Interviewer: The target is a DUF7344 domain-containing protein from Natronosalvus: MSQPNMMDERARSIDLTTSDRHRLLADDRRRLVLDILAGTTTPVDLEELAAGIAAREDGVNTPDEGGADRVATTLHHHHLPKMADMYVLEYDPKTNVIRPSGVSLDDVRPGDIDIE

The starting binder is a nanobody: EVQLVESGGGLVQAGGSLGLSCSASGLTVSTRTNGWYRQAPGKQREFVARIYVLGTGLYADTVKGRFTISRDNAKNTVYLQMNSLKPEDTAVYYCSSRKLNGPPYWGQGTLVTVSS

In silico complex, binder last:
Amino acid sequence: MSQPNMMDERARSIDLTTSDRHRLLADDRRRLVLDILAGTTTPVDLEELAAGIAAREDGVNTPDEGGADRVATTLHHHHLPKMADMYVLEYDPKTNVIRPSGVSLDDVRPGDIDIE
Amino acid sequence: EVQLVESGGGLVQAGGSLGLSCSASGLTVSTRTNGWYRQAPGKQREFVARIYVLGTGLYADTVKGRFTISRDNAKNTVYLQMNSLKPEDTAVYYCSSRKLNGPPYWGQGTLVTVSS
Repeated sequence: MSQPNMMDERARSIDLTTSDRHRLLADDRRRLVLDILAGTTTPVDLEELAAGIAAREDGVNTPDEGGADRVATTLHHHHLPKMADMYVLEYDPKTNVIRPSGVSLDDVRPGDIDIE
Repeated sequence: EVQLVESGGGLVQAGGSLGLSCSASGLTVSTRTNGWYRQAPGKQREFVARIYVLGTGLYADTVKGRFTISRDNAKNTVYLQMNSLKPEDTAVYYCSSRKLNGPPYWGQGTLVTVSS
């Protein structure tokens, strides 16, 4: 008997190999990107995404603009292009807009990968 | 008609606290990036604090740890709590609101004077 989730709940899941899931989740910032995007279905700009990551990484109550700018630089040049190549989000580097693809951290966690 | 109306400005002694409010009509703060800027006489307007759609706050270095931005979506209002005020915080404070990739709307401003 198949295990249907709710109505086509996995229709928006992407197919990732075991290797791609490990590569995706190897970096804490990429994990945070997925967590932040899970909270919305609308596009997010780089500025907001970077501010959210900076706040979570610093563990401080008052993240500042300088810290967020450094995160934004790394996201723009490294993480977002890599994640877009894996189809876990869409990133337009001309407008700095990110569009969620419906992939959450729970969809890609290593514990979802069976040996068999 | 879009309106942003700041209130709560006034005279306060150094070391004191003051809360500003920005009531919005004709737009919905919960789906926008909202911010506070300030302008002292003879100076250019400068960024103070910003709250993004997903709720992350970001602060200028000069106010971090002393100021807190927040919003109440049910009241369609954005707040700026200012603690440990200094004479250098004296300025007209403006609230702003923008959509992703959109131009900001601005309020008329509220004067904050911090005396020695």

Numbering each chain sequentially, where do they meet?

Designer: The binder's CDR2 loop covers the target's helical E47, E48, A51 and G52, then follows target T62 to E65. CDR3 reaches target P43, D45 and V97. Binder R50 forms a salt bridge with target E47, and binder R98 with target D45 and E47. All structures and binding changes here are predicted, not measured.

Interviewer: The first trial is Y52R+V53N+Y59W. Binder Y52 hydrogen-bonds to target E47, while the backbones of V53 and Y59 bond to target E48 and to P63 and E65, respectively. What happens?

Designer: Predicted affinity falls sharply, with no reliable pose. Losing the aromatic ring at 52 may matter, but the substitutions cannot be separated.

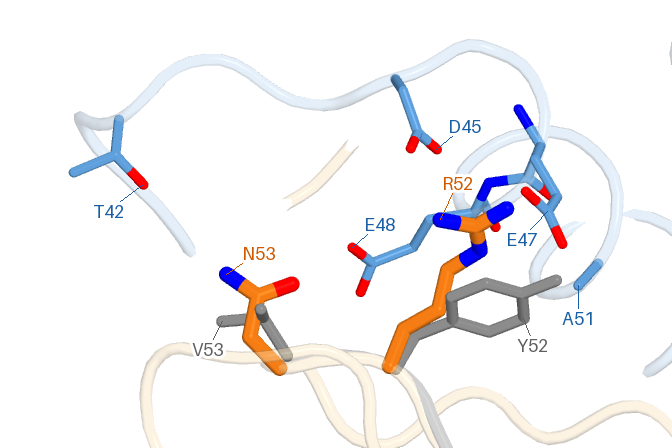
Y52R+V53N overlaid on the parent's pose near target E47 and E48, with old side chains gray, new ones orange and target residues blue. The close-ups each come from a single predicted structure, whose polar contacts are dashed; the discussion ignores those that don't recur across predictions.

Interviewer: And L54N+G102K? Binder L54 lies against target T40 and E48; G102 has no lasting contact.

Designer: It comes out far behind in the prediction, without a dependable pose to explain why. The starting design remains the parent.

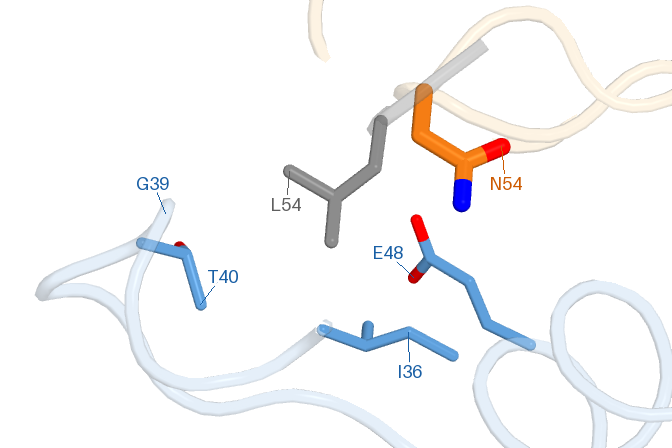
L54N beside target T40 and E48.

Interviewer: In Y52F+T56V, the tyrosine contacts target E47, E48 and A51, and the threonine target A51 and G52. What follows?

Designer: Predicted binding is about level, so neither is kept. F52 loses the hydrogen bond and the A51 contact, while V56 retains threonine's partners. Both hydroxyls may be dispensable.

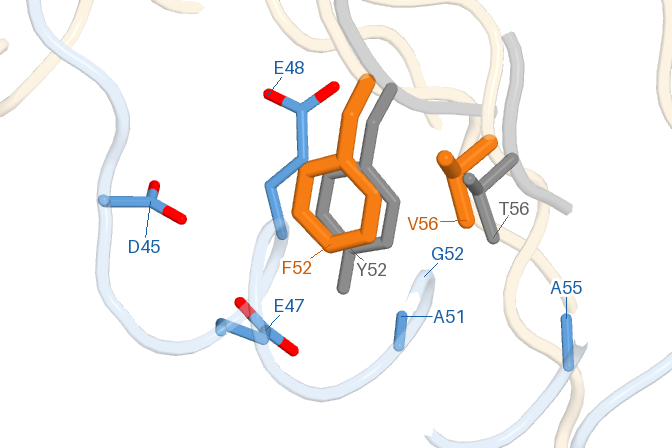
Y52F+T56V near target E47, E48, A51 and G52.

Interviewer: What about G57A+R98K+N101G? Binder R98 has its salt bridges, G57 grazes target P63, and N101 grazes target T95 and V97.

Designer: Predicted affinity hardly moves, and the parent stays. K98 only brushes target D45, but binder L100 gains contact with target V44, perhaps offsetting the lost bridges.

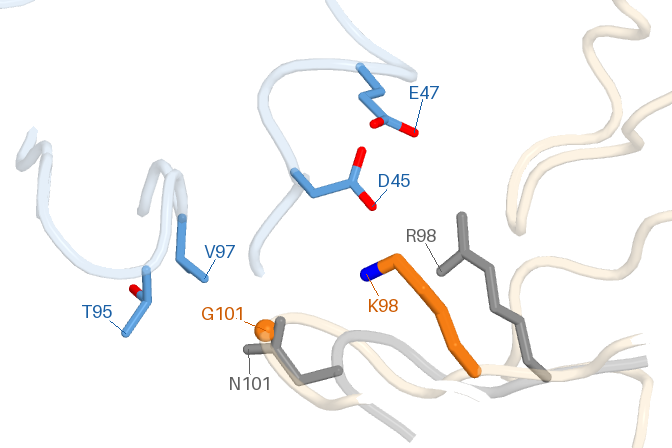
R98K+N101G near target D45, E47, T95 and V97.

Interviewer: Y52F+V53A+Y59F revisits the residues bonded to target E47, E48, P63 and E65. How does it fare?

Designer: It is predicted to strengthen binding and becomes the parent. F52 keeps its packing without the hydrogen bond, A53 only skims target E48, and F59 preserves tyrosine's contacts. These contacts do not explain the gain.

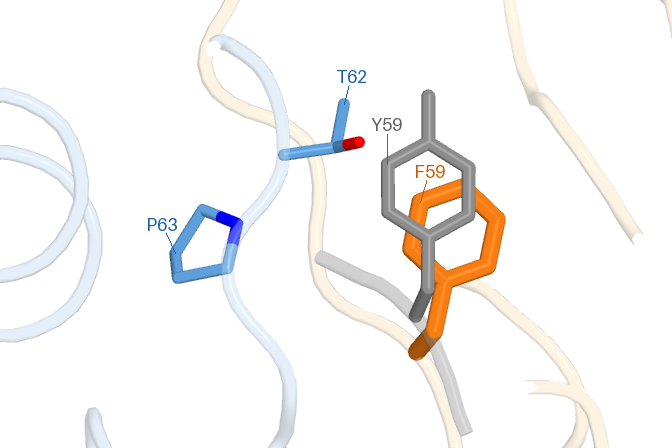
Y59F beside target T62 and P63.

Interviewer: Next is L54N+G57L+K99H. Binder L54 contacts target T40 and E48, G57 skims target N61 to P63, and K99 has no stable partner.

Designer: The modelled interface improves, and all three carry forward. N54 keeps the backbone bond to target E48, L57 rests on target T62, and binder T56 reaches target P63. Leucine may supply packing that glycine cannot. Evidently L54N is tolerated in this combination, despite its earlier showing with G102K.

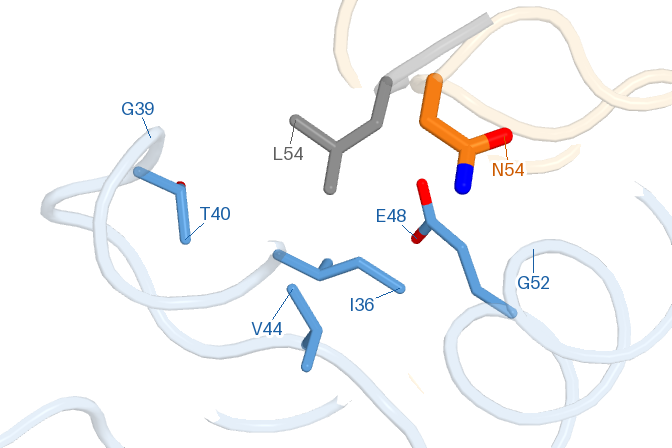
L54N near target T40, V44 and E48.

Interviewer: And A53H+T56Y+L57N? Binder A53 brushes target E48, T56 sits against target A51 and P63, and L57 against target T62.

Designer: This comes out behind in the prediction. H53 still only brushes E48, Y56 shifts to target G52 and A55, and N57 makes just glancing contact. Lost packing on target T62 and P63 is a plausible cause.

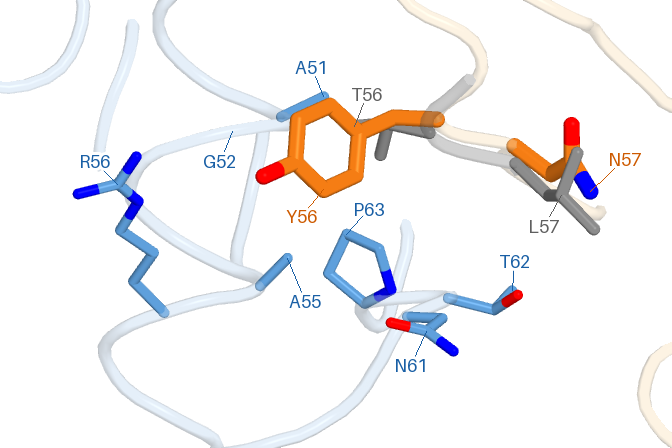
T56Y+L57N near target G52, A55, T62 and P63.

Interviewer: What of T33F+F52Y+F59A? Binder T33, in CDR1, grazes target D45; F52 covers target E47, E48 and A51; F59 contacts target T62.

Designer: Predicted affinity drops steeply, although F33 meets target D45 and E48 and Y52 regains its hydrogen bond. A59 bonds to target E65 through the backbone but loses T62. Binder R98 loses its bridge to target D45, and N101 its bond to target T95. Such scattered losses may outweigh the gains.

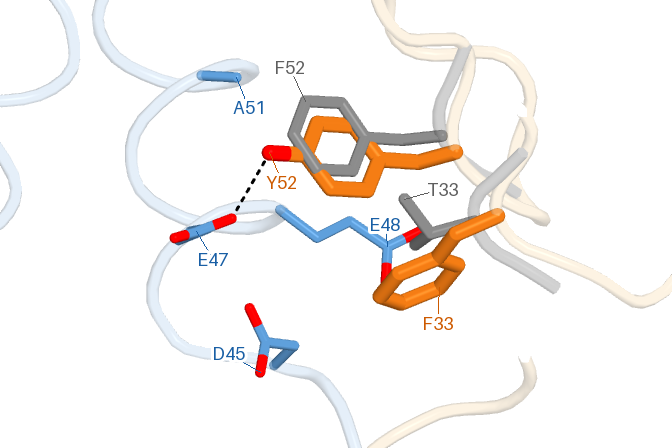
T33F+F52Y near target D45, E47 and E48.

Interviewer: T56Q+L57F+L58K changes the stretch lying on target A51, T62 and P63. The result?

Designer: The modelled interface deteriorates badly, leaving no trustworthy pose. Longer polar side chains at 56 and 58 may suit that alanine and proline surface poorly.

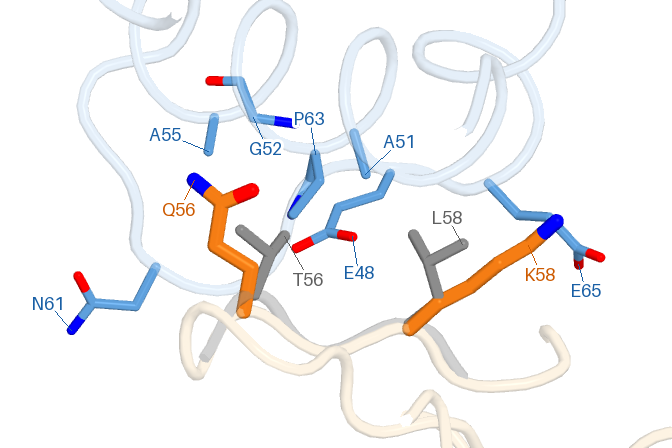
T56Q+L58K overlaid on the parent's pose near target A51, P63 and E65.

Interviewer: And F52L+L100F+N101L? Binder F52 lies on the target helix, L100 contacts target P43 to D45 and V97, and N101 bonds to target T95's backbone.

Designer: It is predicted to weaken binding greatly, and no clear pose emerges. Leucine cannot make asparagine's side-chain hydrogen bond, though either packing change could also be responsible.

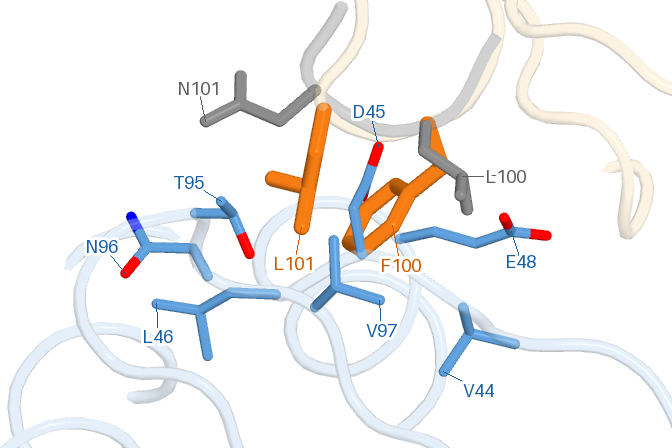
L100F+N101L overlaid on the parent's pose near target V44, T95 and V97.

Interviewer: In A53V+T56A+L57I, alanine skims target E48, threonine contacts target A51 and P63, and leucine target T62. How does that go?

Designer: It comes out far behind in the prediction, with its placement uncertain. Alanine may be too short at 56, or branching near the backbone may be awkward at 57.

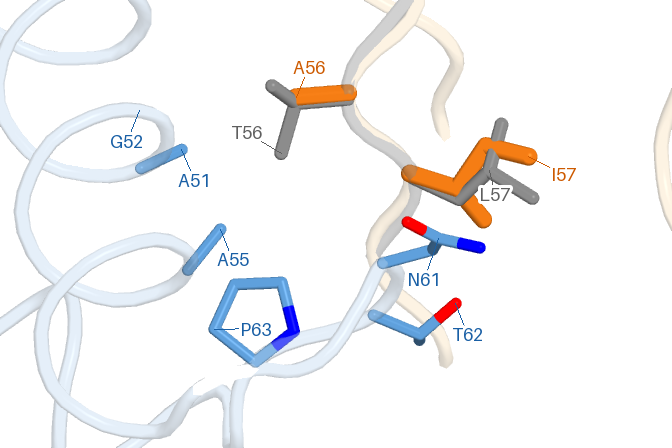
T56A+L57I overlaid on the parent's pose near target A51, T62 and P63.

Interviewer: R50K+F52L+L100M alters the salt bridge to target E47, the ring beside it, and the leucine on target P43 and V44. What is predicted?

Designer: A large fall in modelled affinity, with no settled pose. Charge and hydrophobic character are preserved, which suggests that shape matters at one or more of these positions.

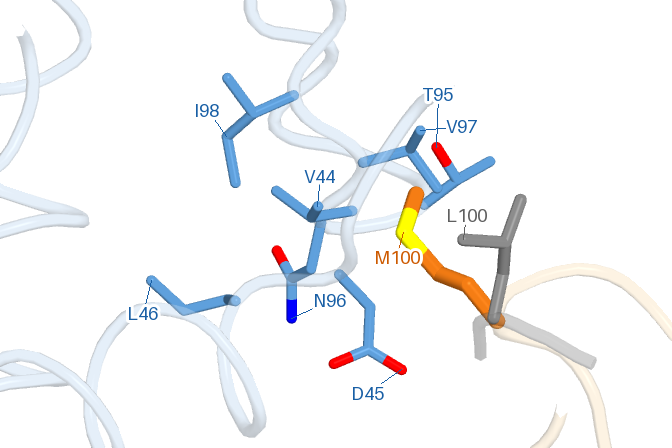
L100M overlaid on the parent's pose near target V44, D45 and V97.

Interviewer: What about R32N+T56V? Binder R32, in CDR1, has no lasting contact, and T56 touches target A51 and P63.

Designer: Predicted affinity rises greatly, making this the parent. V56 adds target A55 to those contacts, binder N54 gains a hydrogen bond to target E48's backbone, and binder G55's backbone bonds to target N61. Valine swaps threonine's hydroxyl for a methyl, probably suiting this nonpolar patch. Yet T56V brought no gain alongside Y52F earlier, and N32, though without a steady partner, could help indirectly.

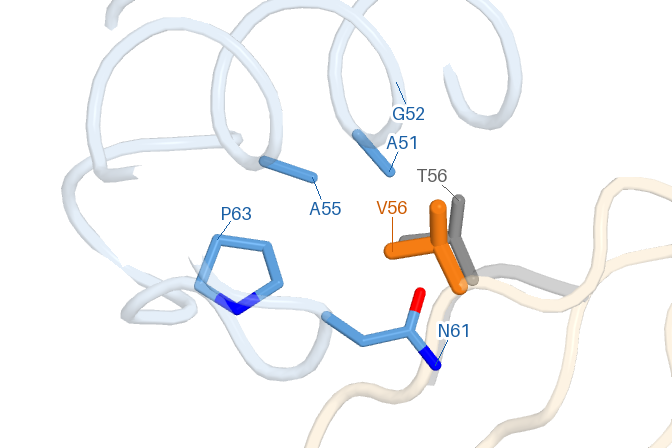
T56V among target A51, A55 and P63.

Interviewer: And R50M+F52L+N54V, at the residues holding target E47 and E48?

Designer: The modelled interface deteriorates severely, and the nanobody sits differently. M50 meets target G52 and R56, L52 meets target I36 and G52, and V54 scarcely reaches target E48. The lost salt bridge and hydrogen bonds probably helped set the orientation.

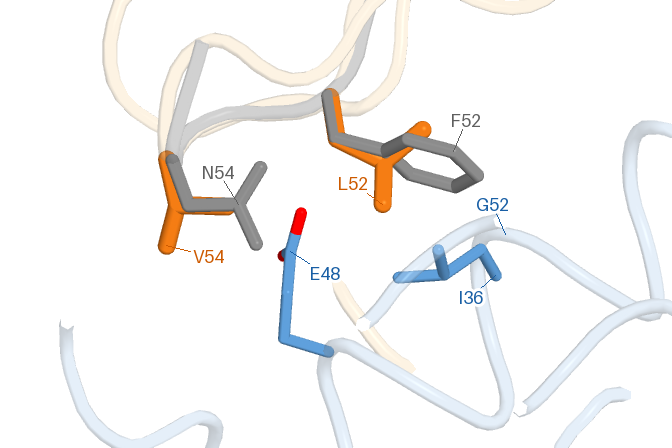
F52L+N54V near target I36, E48 and G52, with the parent overlaid on the new pose.

Interviewer: In L100I+N101K, the leucine rests on target P43 and V44, and the asparagine bonds to target T95. What happens?

Designer: Binding is predicted to weaken substantially. I100 adds contacts with target D45 and V97, but K101 loses the hydrogen bond and approaches target R99. That loss and the repulsion between positive charges are the likelier causes.

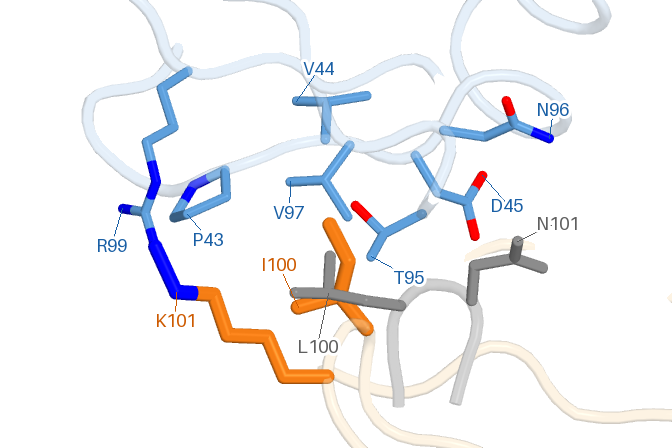
L100I+N101K near target P43, T95, V97 and R99.

Interviewer: How about V56R+L57F+F59Y? Binder V56 occupies the nonpolar patch, L57 contacts target T62 and pairs backbones with target N61, and F59 now only grazes target T62 and E65.

Designer: Predicted affinity falls a long way, with no convincing pose. Arginine may be too large and polar for valine's place, although F57 could also interfere.

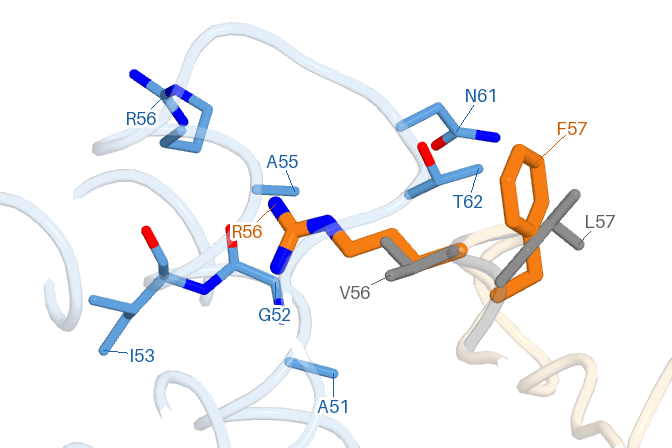
V56R+L57F overlaid on the parent's pose near target A51, A55 and T62.

Interviewer: And A53N+N54G+L100T? Binder A53 skims target E48, N54 bonds to it, and L100 lies on target P43 and V44.

Designer: This lands far behind in the prediction. N53 still skims E48, and G54 keeps only the backbone bond. T100 bonds to target P43's backbone, but binder R98 loses its bridge to target E47, and N101 its bond to target T95. The new bond apparently cannot repay those losses.

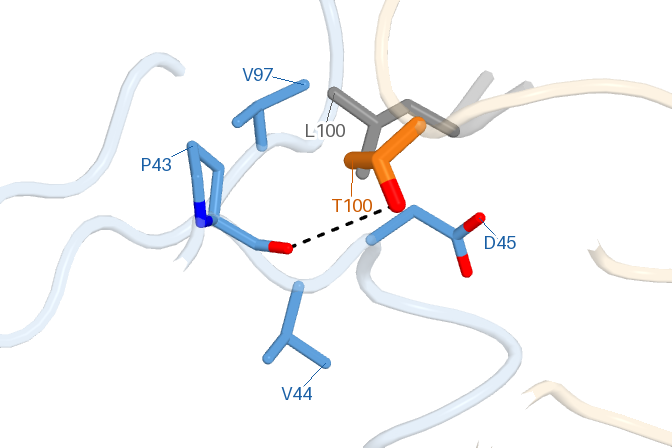
L100T near target P43, V44 and D45.

Interviewer: Which design is best overall?

Designer: The one carrying R32N+Y52F+V53A+L54N+T56V+G57L+Y59F+K99H, predicted to bind far better than the start: EVQLVESGGGLVQAGGSLGLSCSASGLTVSTNTNGWYRQAPGKQREFVARIFANGVLLFADTVKGRFTISRDNAKNTVYLQMNSLKPEDTAVYYCSSRHLNGPPYWGQGTLVTVSS

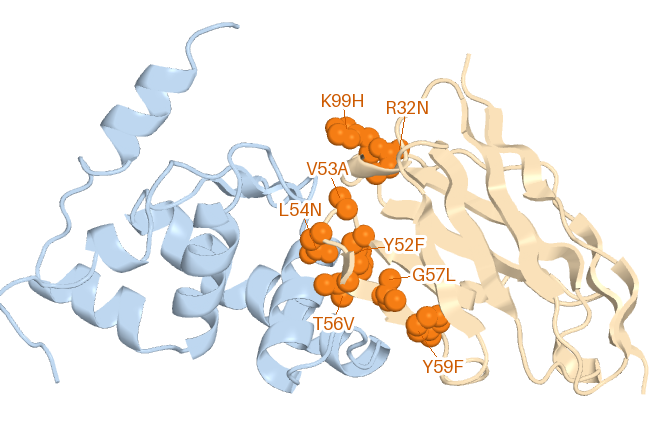
The final complex, with the target pale blue, the binder pale orange and side chains that differ from the start as orange spheres.

Interviewer: What does this target want from a binder?

Designer: The predictions favor a CDR2 with R50 pairing with target E47, an aromatic ring at 52, and N54 bonding to target E48. They favor compact, nonpolar V56 against target A51, A55 and P63, leucines at 57 and 58 on target T62 and P63, and backbone bonds to target N61. In CDR3, they favor L100 on target P43 and V44 and N101 bonding to target T95. Binder R98 bridges target D45 and E47, though one variant holds level without it.

They disfavor combinations that replace R50, put leucine at 52, make 56 bulky or very small, or bring positive charge near target R99. Because every trial combines substitutions, each single-position preference remains an inference.